Scientist: A phenylalanine in a loop stands out at this site on ISG20L2 (UniProt Q9H9L3), and the binder facing it is an antibody Fv.

The target sequence is: PRKMVAIDCEMVGTGPKGHVSSLARCSIVNYNGDVLYDEYILPPCHIVDYRTRWSGIRKQHMVNATPFKIARGQILKILTGKIVVGHAIHNDFKALQYFHPKSLTRDTSHIPPLNRKADCPENATMSLKHLTKKLLNRDIQVGKSGHSSVEDAQATMELYKLVEVEWEEHLARNPP

The starting binder is: VH: QVQLVQSGAEVKKPGASVKVSCKASGYTFTNYYMHWVRQAPGQGLEWVGIIDPDSGGTFYAQKFEGRVTMTRDTSISTAYMELSRLRSDDTAVYYCARGDISYGYEFDLWGRGTLVTVSS VL: QAVLTQPPSVSGAPGQRVTISCTGSSSNIGAAYEVYWYQQLPGTAPKLLIYHNNKRPSGVPDRFSGSKSGTSASLAITGLQAEDEADYYCQSRDISLEASVFGGGTQLTVL

Colleague: Every structure and binding outcome here is computed, and none is measured. Residues marked heavy or light are the binder's, numbered sequentially along each chain, and the rest are the target's. The baseline is the best design so far.

Scientist: Heavy D52, in CDR-H2, only grazes target K94. Is heavy D52->T bad news for binding?

Colleague: Yes, the prediction is far worse, with no reliable pose. So faint a contact doesn't explain that, though the aspartate may help shape its loop.

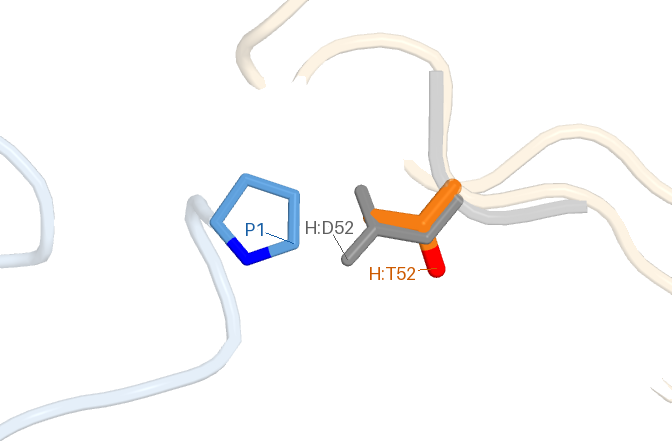
Heavy D52->T near target P1, with the old binder laid onto the new pose, the old side chain gray, the new one orange and the target blue. These views use one predicted model apiece and draw its polar contacts as dashes; the discussion ignores those that don't recur across predictions.

Scientist: Heavy Y105, in CDR-H3, rests against target F99, that loop phenylalanine. How does heavy Y105->R alter the interaction?

Colleague: The predicted interaction is greatly diminished, and the binder's placement becomes uncertain. A flexible, charged arginine is probably a poor replacement for a ring lying against another ring.

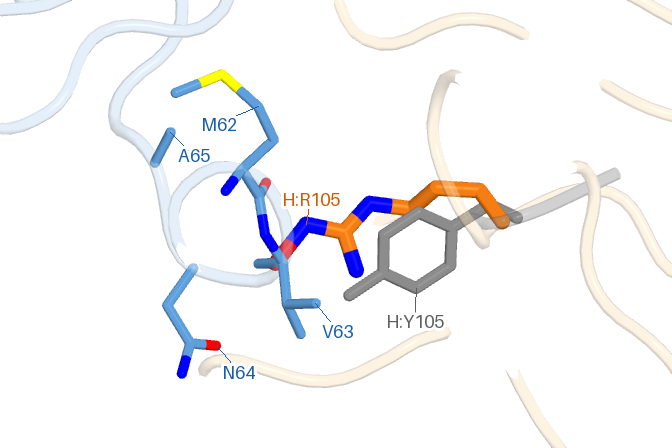
Heavy Y105->R with target M62, V63, N64 and A65, the old binder overlaid on the new pose.

Scientist: Light Y33, in CDR-L1, hydrogen-bonds to the target's F99 backbone and touches F99, H100 and P101. With light Y33->H, does the binder become less sticky?

Colleague: Yes, it is predicted to be far less sticky, with no dependable pose. Histidine may be too short to supply both the packing and the hydrogen bond.

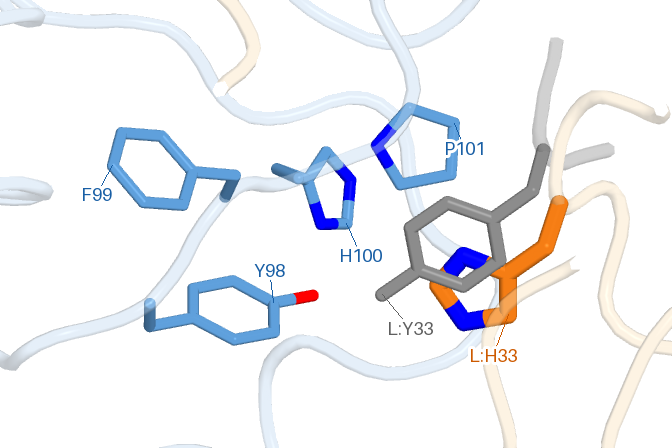
Light Y33->H with target Y98, F99, H100 and P101.

Scientist: Heavy D54, in CDR-H2, lies against target K94 and forms a salt bridge with it. Is heavy D54->V bad news?

Colleague: Yes, computed binding is far worse, so the starting design remains the baseline. No convincing pose emerges. Valine cannot pair with lysine's charge, and its branched shape may also strain the loop.

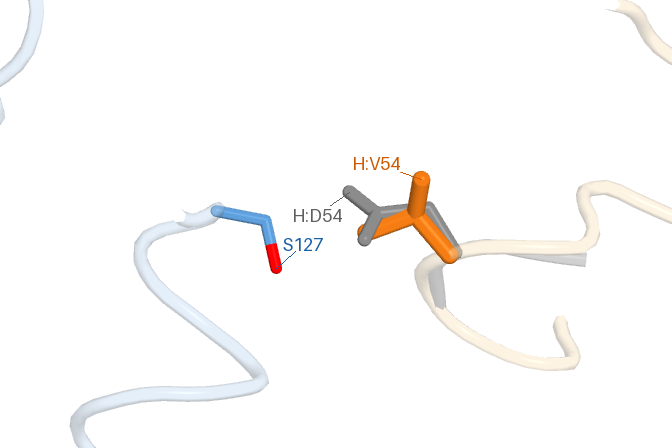
Heavy D54->V with target S127, the old binder overlaid on the new pose.

Scientist: Light R93, in CDR-L3, leans on target F99. What does light R93->Y do to the interaction?

Colleague: The predicted interaction is greatly enhanced, and this variant becomes the baseline. The tyrosine meets target Y98. Light Y33 shifts its hydrogen bond to Y98, while heavy Y105 gains one to the F99 backbone. A neutral ring probably suits this aromatic patch better than a positive charge.

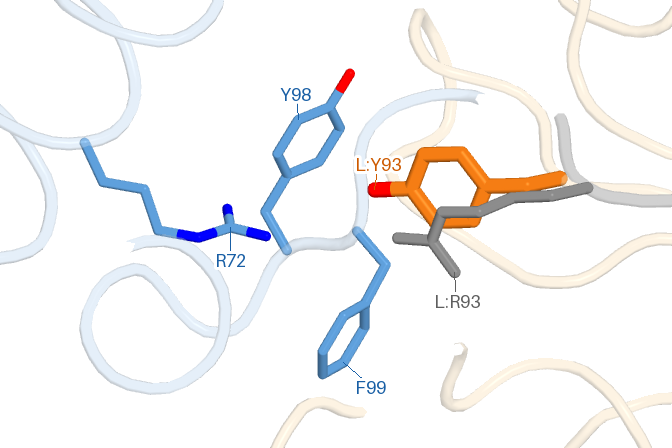
Light R93->Y with target R72, Y98 and F99.

Scientist: Light S100, also in CDR-L3, has no lasting contact with the target. Does light S100->F make the binder less sticky?

Colleague: No, it is modelled as about equally sticky, and the baseline stays. The new ring reaches target F99, but the salt bridge from heavy D54 to K94 disappears, among other shifts. Gains and losses may cancel.

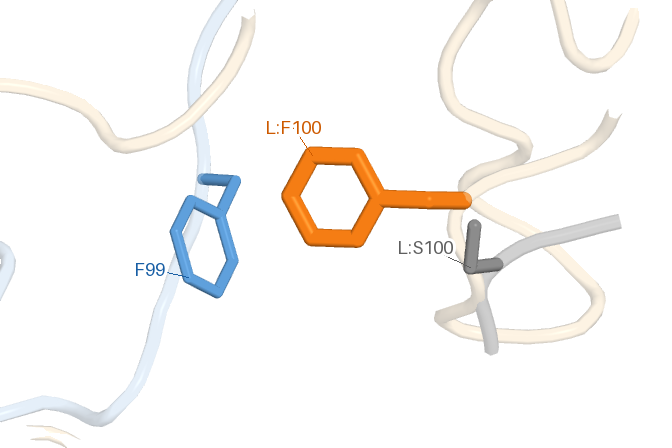
Light S100->F with target F99.

Scientist: Is light S100->M, at that same unengaged serine, bad news?

Colleague: No, neither good nor bad in the prediction, so serine stays. Methionine also reaches target F99, while nearby hydrogen bonds rearrange. Simply touching that ring is apparently not enough.

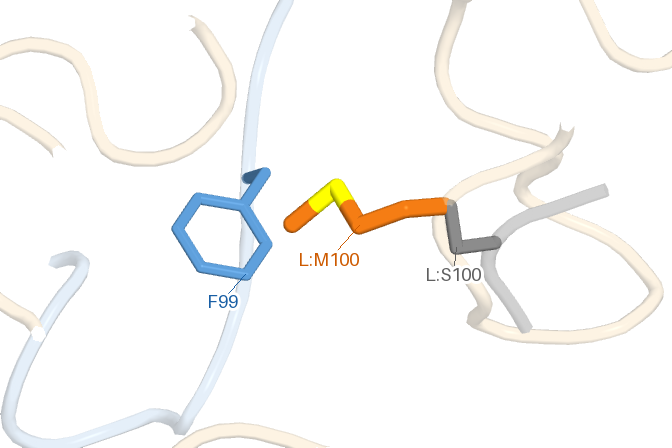
Light S100->M with target F99.

Scientist: Light E98, in CDR-L3, forms a salt bridge with R72 on a target helix. How does light E98->W alter the interaction?

Colleague: It leaves the predicted strength about unaltered and isn't kept. Tryptophan settles against target G73, and heavy E65 pairs with target K69, which may make up for the lost bridge.

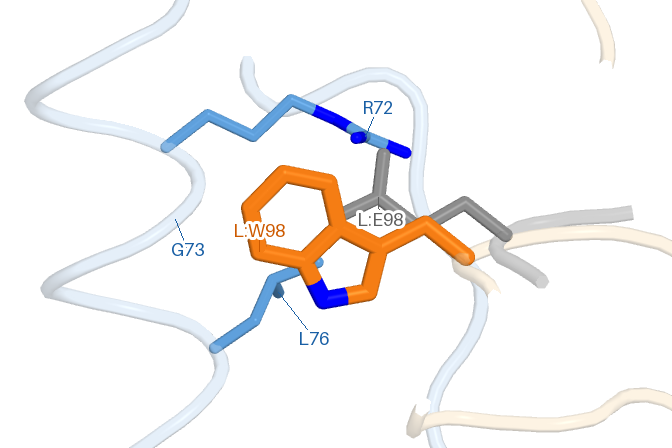
Light E98->W with target R72, G73 and L76.

Scientist: Light S100 still lacks a steady partner. With light S100->W, is the binder less sticky?

Colleague: No, it is predicted to be slightly stickier, and this becomes the baseline. Tryptophan lies against target F99, light Y33 regains its hydrogen bond to the F99 backbone, and heavy Y105 gains one to the H100 backbone. The broad indole may fill this space a little better than phenylalanine or methionine.

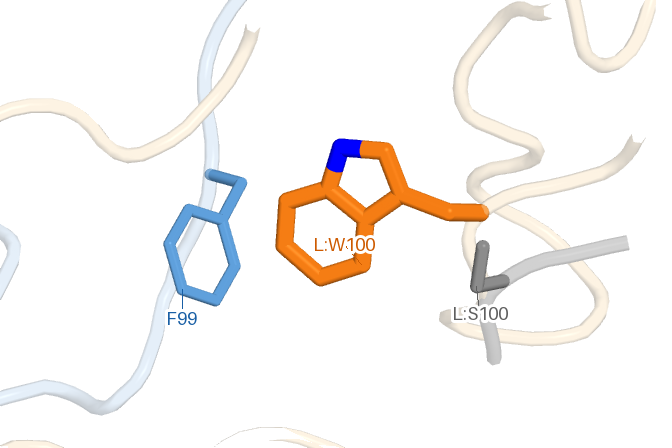
Light S100->W with target F99.

Scientist: Heavy I50, in CDR-H2, and light W100 both touch target F99. Is heavy I50->L + light W100->Y bad news?

Colleague: Yes, predicted binding is worse, and the baseline holds. Both replacements still touch F99, so the contacts don't explain the drop. The fit may be poorer, but neither substitution can be blamed alone.

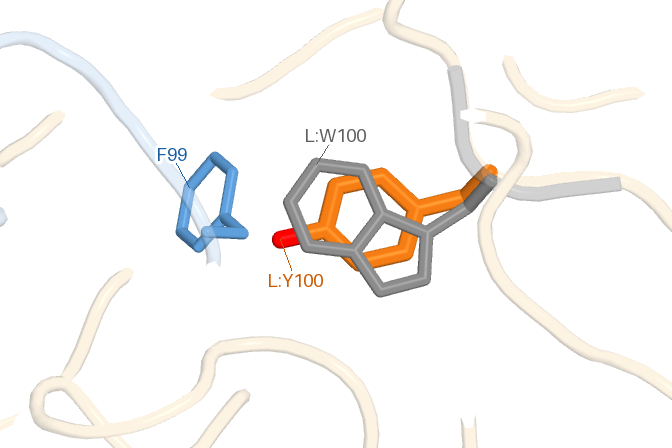
Light W100->Y with target F99.

Scientist: Heavy I101, in CDR-H3, has no steady contact, while light H52, in CDR-L2, sits against target K102 and P176. How does heavy I101->Y + light H52->D alter the interaction?

Colleague: The computed interaction is slightly enhanced, and both substitutions enter the baseline. The tyrosine just brushes target H90. The aspartate keeps histidine's neighbours and forms a salt bridge with K102, which also pairs with heavy E106. Negative charge plausibly suits that lysine, but the credit can't be divided.

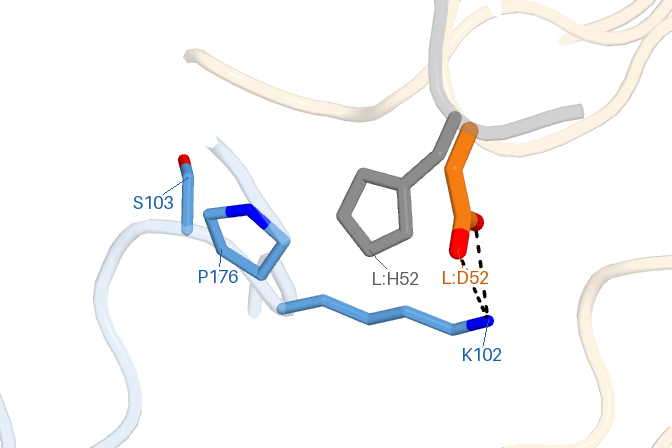
Light H52->D with target K102, S103 and P176.

Scientist: Heavy I50 still rests on target F99. Does heavy I50->W make the binder less sticky?

Colleague: No, it is predicted to be stickier, and this is the new baseline. Tryptophan spans target Q97 and F99, while heavy Y101 now touches and hydrogen-bonds to K94. The larger side chain probably covers surface that isoleucine and leucine cannot reach.

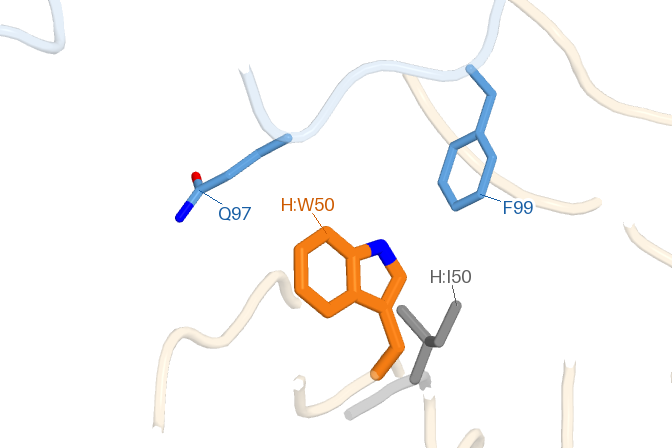
Heavy I50->W with target Q97 and F99.

Scientist: Heavy Y33, in CDR-H1, also borders target F99. Is heavy Y33->Q bad news?

Colleague: Yes, modelled binding is worse, so tyrosine stays. Glutamine still touches F99, but heavy Y101 loses its hydrogen bond to K94. A narrow polar amide likely offers phenylalanine a poorer surface than a ring does.

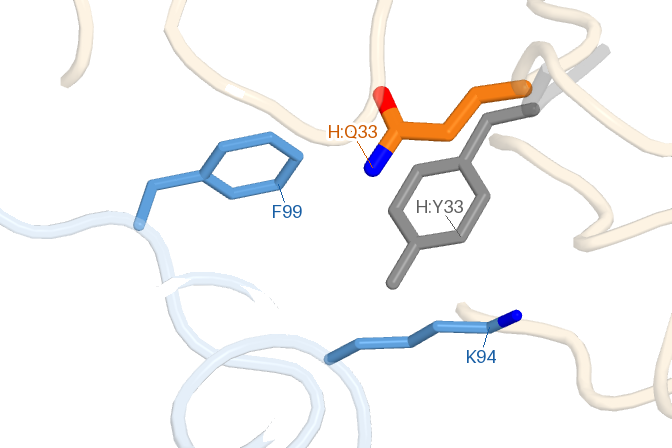
Heavy Y33->Q with target K94 and F99.

Scientist: Light D52 touches target K102 and pairs with its charge. How does light D52->F alter the interaction?

Colleague: The predicted strength is essentially unaltered, so aspartate stays. Phenylalanine lies against K102 and P176. Packing may stand in for the salt bridge, which suggests that the charge here is dispensable.

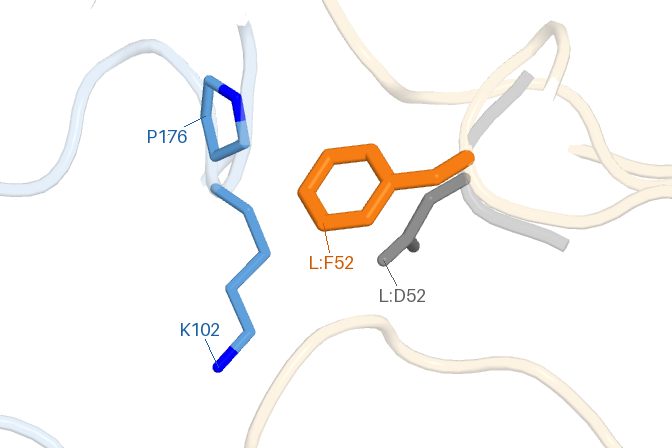
Light D52->F with target K102 and P176.

Scientist: In this baseline, light Y93 sits against target F99. With light Y93->S, is the binder less sticky?

Colleague: Yes, far less sticky by prediction, so tyrosine stays. Serine makes no lasting contact, light Y33 stops packing against F99, and light E34 stops packing against P101. Since arginine also fares poorly here, the ring probably both fills the space and supports its neighbours.

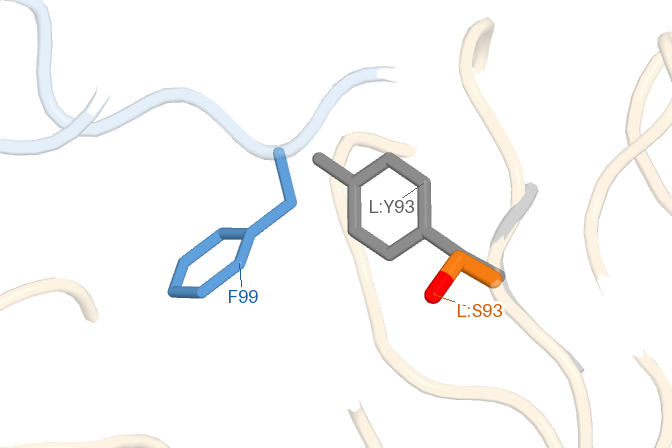
Light Y93->S with target F99.

Scientist: Which design is best overall?

Colleague: The one carrying heavy I50->W + heavy I101->Y + light H52->D + light R93->Y + light S100->W. It is predicted to bind far better than the start, with a confidently modelled interface.

Its sequence is: VH: QVQLVQSGAEVKKPGASVKVSCKASGYTFTNYYMHWVRQAPGQGLEWVGWIDPDSGGTFYAQKFEGRVTMTRDTSISTAYMELSRLRSDDTAVYYCARGDYSYGYEFDLWGRGTLVTVSS VL: QAVLTQPPSVSGAPGQRVTISCTGSSSNIGAAYEVYWYQQLPGTAPKLLIYDNNKRPSGVPDRFSGSKSGTSASLAITGLQAEDEADYYCQSYDISLEAWVFGGGTQLTVL

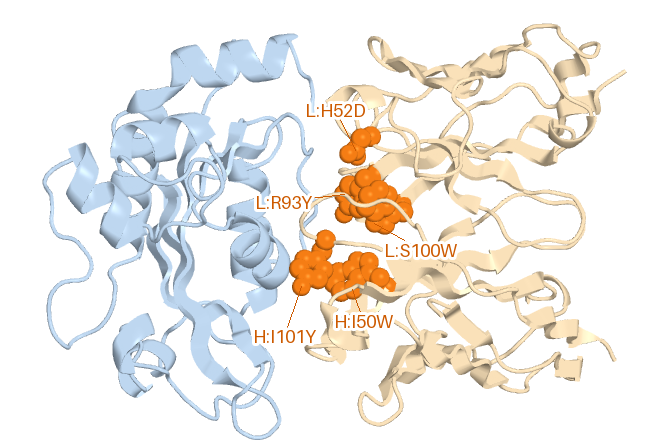
The whole final complex, with the target pale blue, the binder pale orange and side chains that differ from the start as orange spheres.

Scientist: What does this target want from a binder?

Colleague: The predictions favor aromatic rings around target F99: tyrosines at light 33, light 93, heavy 33 and heavy 105, tryptophan at heavy 50 and, by a slight margin, tryptophan at light 100. Light Y33, light E34 and heavy Y105 also hydrogen-bond to that target loop's backbone.

Near target K94, the predictions favor keeping heavy D52 and heavy D54. They are more permissive near K102, where light 52 takes aspartate or phenylalanine, and near R72, where light 98 takes glutamate or tryptophan. They argue against trading those heavy-chain aspartates for neutral, branched residues, or the tyrosines around F99 for smaller polar or positively charged ones.